Single edits to a nanobody against peptide deformylase from Actinomarinicola tropica

The target is peptide deformylase from Actinomarinicola tropica, with this sequence (possibly one domain of the protein): MLPAPVLSTRAEEVTAFGAESRALADDLLDTMRASAHSVGIAAPQIGVGLRAFALDVTGHKKADSCHGEVVLFNPEVVLATGRDVGREGCMSVPDLTGDVARRTHVVVRGLDPDGVERVLECNAFEARAVQHEIDHLDGHLFLDRVVAADRVFPRRVYR
The binder is a nanobody, numbered here sequentially from its first residue, and it starts as: EVQLVESGGGLVQAGDSLRLSCTASGRLSRLDIVAWFRQAPGKEREFVSVILVGFSATDYADSVRGRFSISADSAKNTVYLQMNSLKPEDTAVYYCAVLTGPSGDLFRREDAYGHWGQGTQVTVSS

The two are predicted to dock like this:
């Protein structure tokens, strides 16, 4: 995972929508659903250098906004406001978590797997999750954004 | 070529309220970012407030947070700035500006905006 080049490189935009974009969306969703604790996955995390991610914060106790299961291509942040510090981890860095500052209210636009525009207004945990996934598309990990070096922690293991 | 016209300025006493309007000549899209800036005499233009027209996303400069409120009426192509508990320090020319396209968190920068109104004077006497 680290230091896989695809994870540290800005992913490329998708320009054609059809069977391949739908197949990528299916792969992202399958990977996200297979993880017991994942709320999102970006295409670089499955070795694909394209600007796409899947997200589903349904049932998360800190979620306020929730768009259900979403796959978004070529996302762009239209407006981002607010700030809050929260704990993040991801499957690409399985042994660590860290405290990361994120915007608490974001409006993101992009395309669905059929190339149709979607606009998502996200707050609280969903806003955090979306920004986390977009960072992967820009070649960043949550470790690049921790608020201080001493705010990186081992992931808790029970049993 | 979008034209923006501010109105609602005037002379008021400290503690008074005013409502400014910013009306666009063309239709505002729900993804347009509309901001208010102000320029006091001898000072640089500074950010006051922003709204994403079709959404609830807003922000404010710390100096006006809790006193000013921004809103939009898409049917009238108009953005409002409700200014309560006005102080002499709020004296300035108020400008509205529109930015089309994603800004992320750059909306506080005046150089992000391509279309500006002519401004409306607000004067708050003590």
């Amino acid at each position: 995972m680290l230091p896989a080049p695809v994870l540290s490189t800005r992913a490329e935009e998708v320009t054609a929508f059809g069977a391949e974009s739908r197949a990528l969306a299916d792969d992202l969703l399958d990977t996200m659903r297979a993880s017991a604790h994942s709320v999102g996955i970006a295409a670089p995390q499955i070795g694909v250098g394209l600007r796409a991610f899947a997200l589903d914060v349904t049932g998360h106790k800190k979620a306020d906004s929730c768009h259900g299961e979403v796959v978004l291509f070529n996302p762009e942040v239209v407006l981002a406001t607010g700030r809050d510090v929260g704990r993040e981890g991801c499957m690409s860095v399985p042994d660590l978590t860290g405290d990361v500052a994120r915007r608490t209210h974001v409006v993101v636009r992009g395309l669905d797997p059929d190339g149709v525009e979607r606009v998502l207004e996200c707050n609280a945990f969903e806003a955090r999750a979306v920004q986390h996934e977009i960072d992967h598309l820009d070649g960043h990990l949550f470790l690049d954004r921790v608020v201080a070096a001493d705010r990186v922690f081992p992931r808790r293991v029970y049993r | 070529e979008v034209q923006l016209v501010e109105s609602g300025g005037g002379l008021v006493q400290a503690g008074d309220s005013l409502r400014l309007s910013c009306t666009a000549s063309g239709r505002l899209s729900r993804l347009d970012i509309v901001a208010w800036f102000r320029q006091a005499p001898g000072k640089e233009r500074e950010f006051v407030s922003v709204i994403l027209v079709g959404f609830s996303a807003t922000d404010y400069a710390d100096s006006v947070r809790g006193r000013f409120s921004i809103s939009a009426d898409s049917a009238k192509n108009t953005v409002y700035l409700q200014m309560n508990s006005l102080k002499p320090e709020d004296t300035a020319v108020y400008y509205c500006a529109v930015l089309t396209g994603p800004s992320g968190d750059l909306f506080r920068r005046e150089d992000a905006y391509g279309h500006w109104g002519q401004g409306t004077q607000v004067t708050v006497s003590s």
The structures and the binding outcomes described here are all computed estimates, and none has been measured.

Effect of Ala57Tyr on target engagement: predicted to be greatly reduced relative to the parent, which at this point is the starting nanobody. Ala57 sits in CDR2, where its small side chain packs on the target's His105 and its backbone hydrogen-bonds to the target's Glu121. With tyrosine there, the model no longer settles on a trustworthy placement, so the new contacts cannot be read. A likely reason is size: tyrosine is far bulkier than alanine, and the space beside His105 may not hold it. The parent stays as it was.

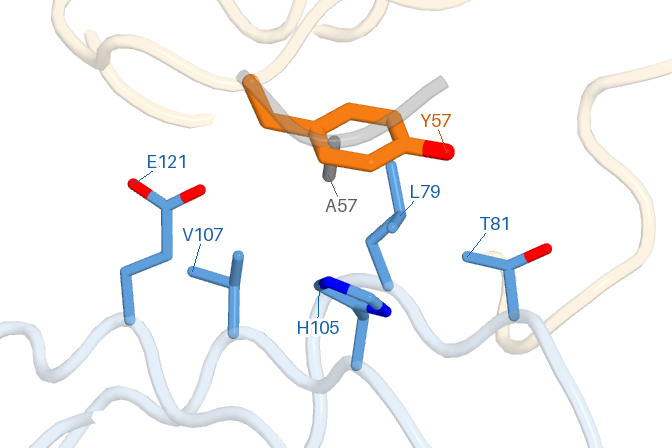
Close-up of Ala57Tyr, with the old side chain in gray, the new one in orange and target residues, including His105 and Glu121, in blue. Only one of the repeated predictions is pictured each time, with dashes for its possible hydrogen bonds; the description keeps to bonds found in a majority of the models.

Mutant Phe55Ile; the target binding is predicted to be diminished. Phe55, also in CDR2, lies across the target's Val107, Val119 and Glu121. Isoleucine keeps its hold on Val107 and Glu121 but loses Val119. The neighbors change too: Ser56 loses both of its hydrogen bonds to Glu121, and Ala57 loses its packing on His105, while Leu31 picks up a contact with the target's Arg109. Isoleucine is smaller than phenylalanine and has no aromatic ring, so it probably covers this patch less fully. The edit is dropped.

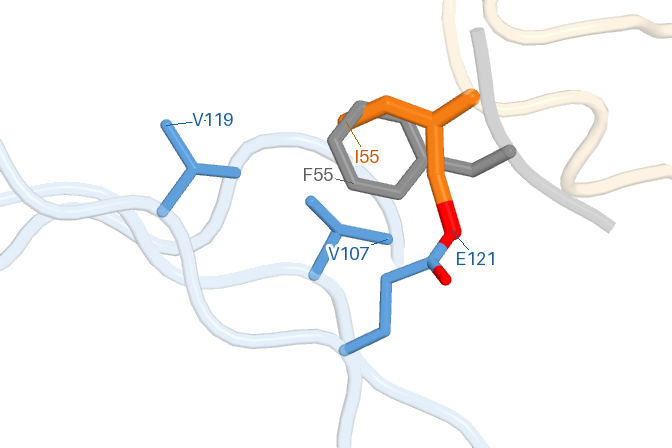
Close-up of Phe55Ile beside the target's Val107, Val119 and Glu121.

Introducing Ser103Val into the binder is predicted to raise its affinity for the target. Residue 103 is in CDR3, alongside the target strand that carries Val78. In the parent, Ser103 makes two kinds of hydrogen bond there: one between its backbone and the backbone of Val78, and one from its side chain to that same backbone. Valine keeps the first and gives up the second. Elsewhere, the binder's Asp105 now packs on the target's Arg103, a pairing of opposite charges. One plausible reading is that a nonpolar side chain suits this valine-rich stretch better than a polar one, even at the cost of a hydrogen bond. This mutant becomes the new parent, so Val103 is carried forward.

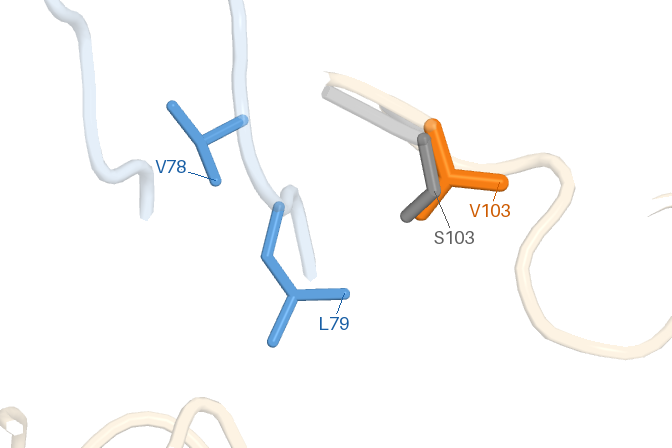
Close-up of Ser103Val beside the target's Val78 and Leu79.

Following Leu31Gly, the modelled complex with the target is less stable. Leu31 belongs to CDR1 and packs on the target's Val119. Glycine has no side chain to put there, and no steady contact remains at this position. The neighboring Arg30 loses its own contact with Val119 as well. The simplest inference is that the binder gives up nonpolar contact with a nonpolar residue and gets nothing in return. The parent is kept.

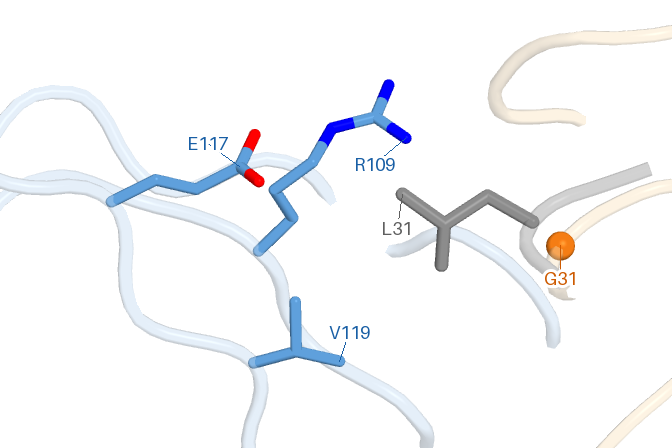
Close-up of Leu31Gly near the target's Arg109, Glu117 and Val119.

Swap in Phe107Tyr and the binder ends up, by prediction, binding just like the parent. Phe107 is in CDR3 and packs on the target's Leu79 and Thr81. Tyrosine is essentially phenylalanine with a hydroxyl group added, and it keeps both of those contacts while gaining a hydrogen bond to the target's Arg103. That extra bond brings no visible benefit in the prediction. Perhaps what it adds is offset by the cost of placing a polar group here, but the contacts alone do not settle this. The edit is not carried forward.

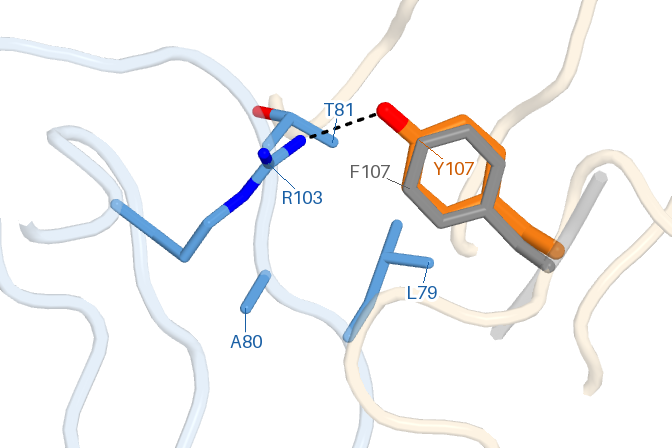
Close-up of Phe107Tyr with the target's Leu79, Ala80, Thr81 and Arg103.

Effect of Ala57Val on target engagement: predicted to be comparable to the parent. This is the position where tyrosine was tried, now with a much smaller step up in size. Valine keeps the packing on His105 and reaches the target's Leu79 and Thr81 too, while Arg30 lets go of Val119. Unlike tyrosine, valine appears to fit, which agrees with the idea that bulk is what limits this spot. Still, the added contact earns no predicted gain, and the contacts do not say why. Ala57 stays.

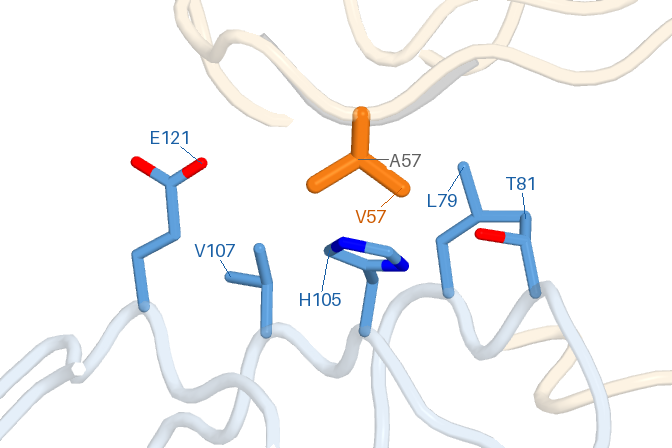
Close-up of Ala57Val with the target's Leu79, Thr81, His105, Val107 and Glu121.

Mutant Arg30Ser; the target binding is predicted to be preserved. Arg30 is in CDR1, next to Leu31, and packs on the target's Val119. Serine is much shorter and makes no steady contact with the target. Losing the contact seems to cost little, perhaps because a charged side chain gains little from resting against a nonpolar valine. The parent keeps its arginine.

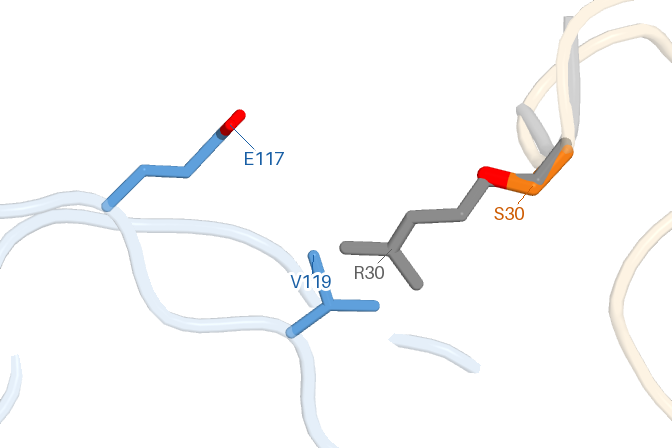
Close-up of Arg30Ser near the target's Glu117 and Val119.

Introducing Phe107Ile into the binder is predicted to lower its affinity for the target by a large margin. In the parent, Phe107 packs on Leu79 and Thr81. With isoleucine, the modelled placement is too uncertain for its contacts to be described. Tyrosine was tolerated here and isoleucine is not, which suggests that the position depends on an aromatic ring and not merely on a nonpolar side chain. The edit is dropped.

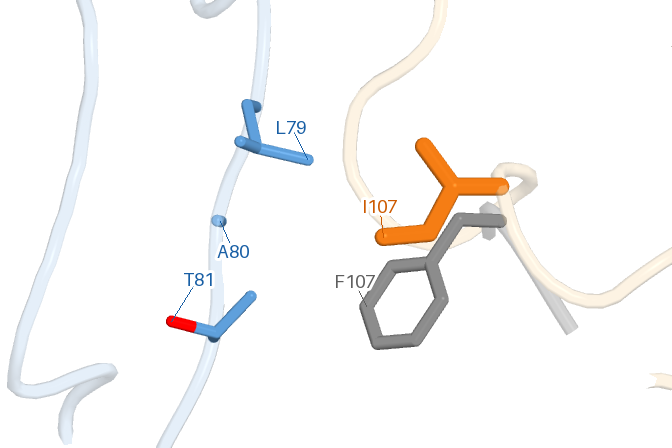
Close-up of Phe107Ile with the target's Leu79, Ala80 and Thr81.

Following Ser56Thr, the complex with the target is predicted to be more stable. Ser56 sits in CDR2 and makes two hydrogen bonds to the target's Glu121, one from its backbone and one from its side chain. Threonine also has a hydroxyl group, and it keeps both bonds. Around it, Leu31 gains packing on the target's Val78, and Arg30 loses its contact with Val119. Threonine differs from serine by one extra methyl group, so a fair inference is that a little more nonpolar surface helps here as long as the hydroxyl is kept. The parent now carries Val103 and Thr56.

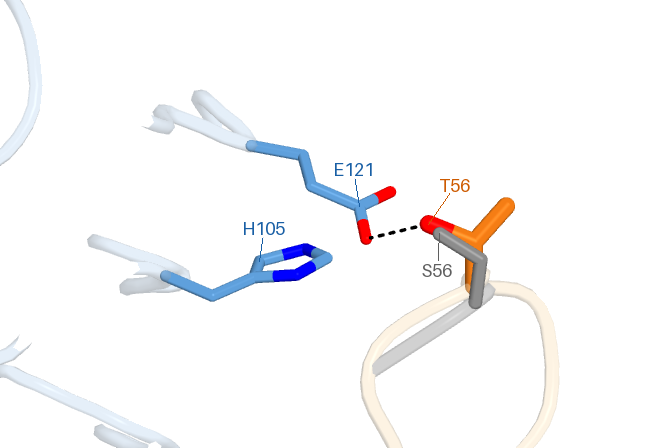
Close-up of Ser56Thr beside the target's His105 and Glu121.

Swap in Asp59His and the binder ends up, by prediction, a weaker binder. Asp59 is near the end of CDR2 and packs on the target's Thr81. Histidine still packs on Thr81, but Ile33, over in CDR1, loses its contact with Val78. The edit replaces a compact, negatively charged side chain with a larger ring that is mostly uncharged, and either difference could matter. The contacts at position 59 itself do not explain the drop. Asp59 stays.

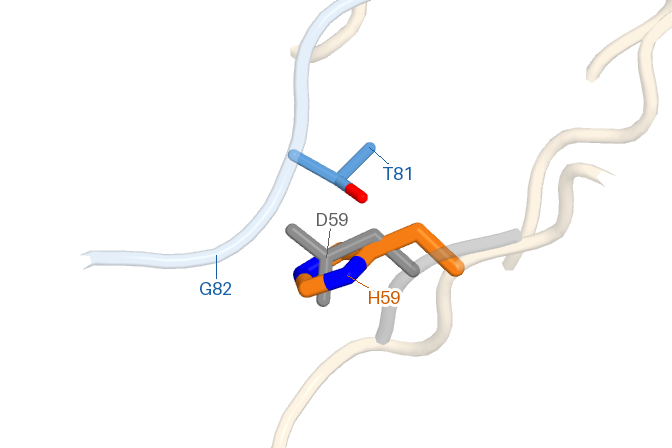
Close-up of Asp59His near the target's Thr81 and Gly82.

Effect of Phe107Tyr on target engagement: predicted to be comparable to the parent. This is the same edit as before, now made alongside Val103 and Thr56. The picture repeats itself: tyrosine packs on Leu79 and Thr81 as phenylalanine does, and adds a hydrogen bond to Arg103. In both settings the ring seems to matter more than the hydroxyl. Phe107 remains in the parent.

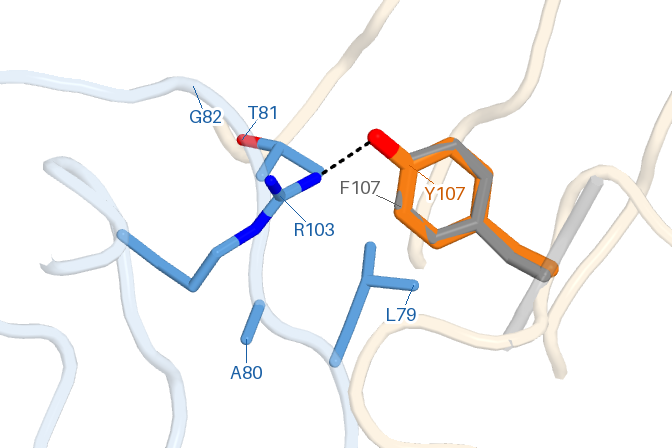
Close-up of Phe107Tyr with the target's Leu79, Ala80, Thr81, Gly82 and Arg103.

Mutant Leu99Ser; the target binding is predicted to be preserved. Leu99 lies at the start of CDR3 and has no steady contact with the target, and neither does the serine that replaces it. Exchanging a nonpolar side chain for a small polar one would be a serious change inside an interface, but here there is no contact to lose. The parent is unchanged.

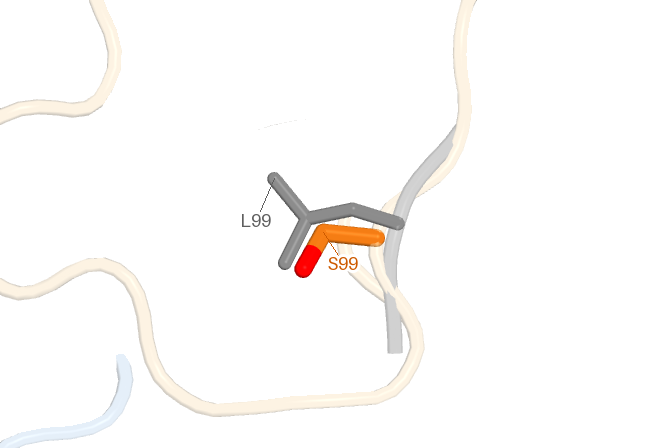
Close-up of Leu99Ser, with no target residue near enough to be drawn.

Introducing Thr56Val into the binder is predicted to lower its affinity for the target. Thr56 holds Glu121 with two hydrogen bonds. Valine is close to threonine in size but has a methyl group where threonine has its hydroxyl, so the edit is a good test of that one group. Both hydrogen bonds disappear, leaving only faint contact with His105 and Glu121, and Leu31 loses its packing on Val78. The likely reason is that a purely nonpolar side chain cannot satisfy the charged, polar glutamate. Thr56 stays.

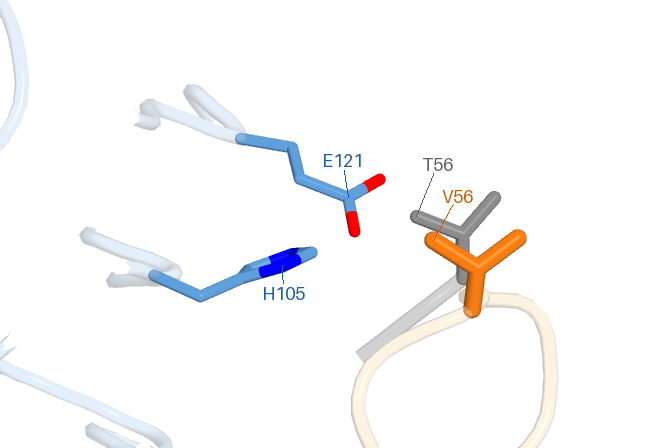
Close-up of Thr56Val beside the target's His105 and Glu121.

Following Val103Asn, the modelled complex with the target is less stable. The backbone-to-backbone hydrogen bond with Val78 survives, so it cannot account for the loss. Other contacts shift: Ile33 moves its packing from Val78 to Leu79, Pro102 gains contact with the target's Arg109, and Asp105 loses Arg103. Asparagine is polar where valine is not, and the result fits the earlier inference that this position prefers a nonpolar side chain. Val103 is kept.

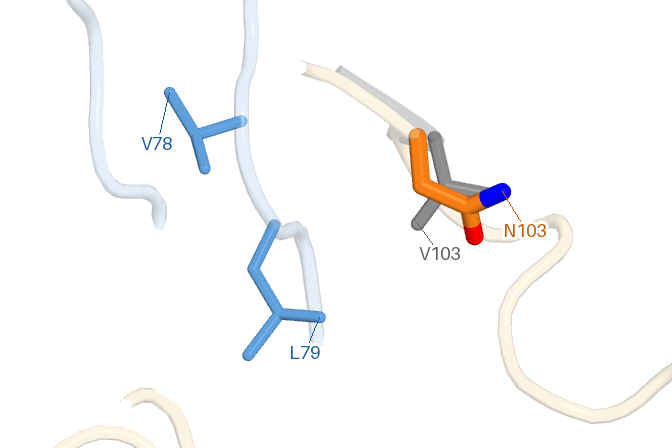
Close-up of Val103Asn beside the target's Val78 and Leu79.

Swap in Thr58Ser and the binder ends up, by prediction, binding just like the parent. Thr58 is in CDR2, at the margin of the interface, where it makes only slight contact with the target's Thr81. Serine does the same. The two side chains are alike in polarity and differ by a single methyl group, which probably counts for little where contact is this thin. The parent is unchanged.

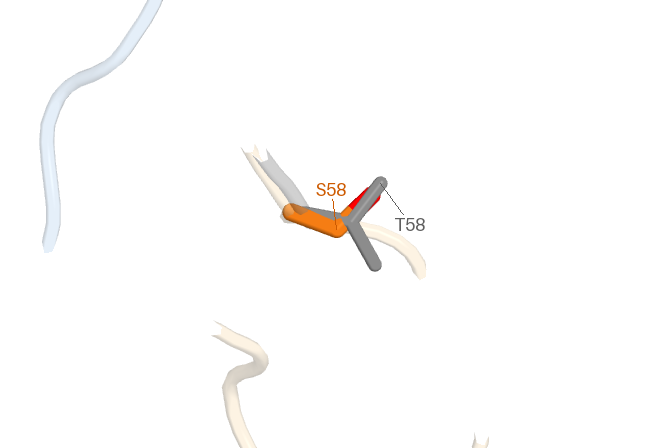
Close-up of Thr58Ser, with no target residue near enough to be drawn.

Effect of Thr56Ile on target engagement: predicted to be reduced relative to the parent. Isoleucine, like valine, has no hydroxyl, but it is larger. It packs on His105, and the backbone hydrogen bond to Glu121 remains, while the one from the side chain is gone. The new packing does not appear to make up for that lost bond, which again points to the hydroxyl as the useful feature. Thr56 stays.

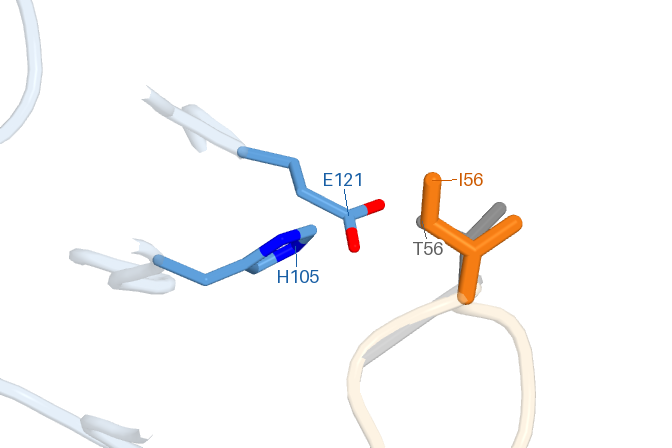
Close-up of Thr56Ile beside the target's His105 and Glu121.

Mutant Pro102Tyr; the target binding is predicted to be diminished. Pro102, in CDR3, packs on the target's Glu76. Tyrosine keeps that contact, adds packing on Val77, Val78 and Arg109, and forms a hydrogen bond to Arg109. By its contacts alone it should look better, so they do not explain the result. The much larger side chain may carry a cost that a list of contacts does not show. Pro102 stays.

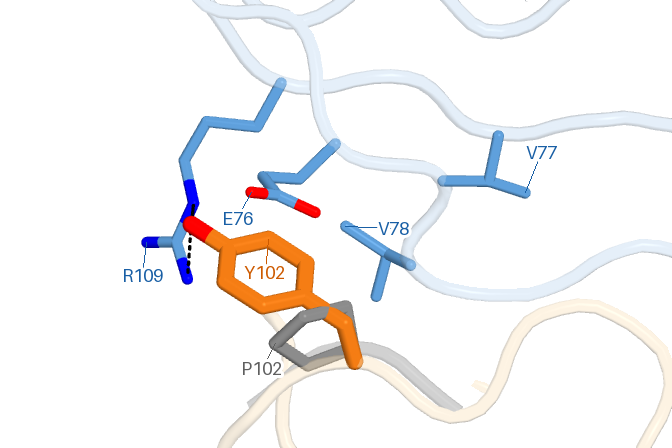
Close-up of Pro102Tyr with the target's Glu76, Val77, Val78 and Arg109.

The best design overall is therefore the starting nanobody with Ser103Val + Ser56Thr, and it is predicted to bind far better than the start. Its full sequence is: EVQLVESGGGLVQAGDSLRLSCTASGRLSRLDIVAWFRQAPGKEREFVSVILVGFTATDYADSVRGRFSISADSAKNTVYLQMNSLKPEDTAVYYCAVLTGPVGDLFRREDAYGHWGQGTQVTVSS

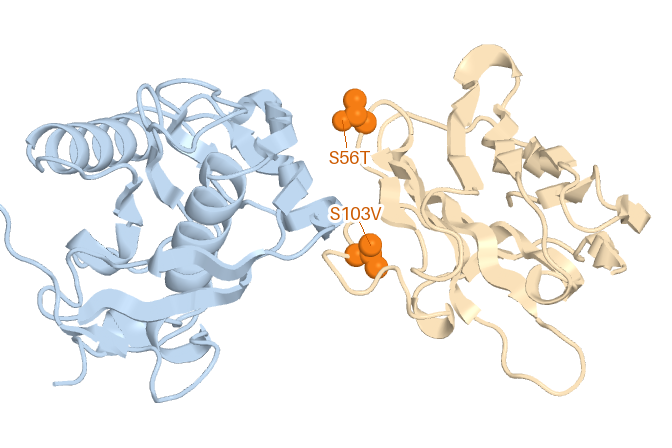
The whole final complex, with the target in pale blue, the binder in pale orange and the side chains that differ from the start as orange spheres.

Taken together, the predictions favor a binder that lays nonpolar side chains along the target's strands and answers Glu121 with a hydroxyl. At position 56 that means threonine: serine makes the same hydrogen bonds but ranks lower, and valine and isoleucine, which lack the hydroxyl, rank lower too. Position 103, beside Val78, favors valine over serine or asparagine. Position 107 calls for an aromatic ring against Leu79 and Thr81; phenylalanine and tyrosine serve equally, and isoleucine does not. Phenylalanine at 55 and leucine at 31 are worth keeping for their nonpolar cover around Val107 and Val119, given how their smaller replacements fare. Position 57, near His105, should stay small, since valine is tolerated and tyrosine is not. Aspartate at 59 and proline at 102 are also best left alone, though only one replacement was tried at each and the reasons are unclear. Positions 30, 58 and 99 tolerate the changes tried and offer little to gain from them. What to avoid is bulk at 57, loss of the hydroxyl at 56, a polar side chain at 103, and the assumption that more contacts must mean stronger predicted binding.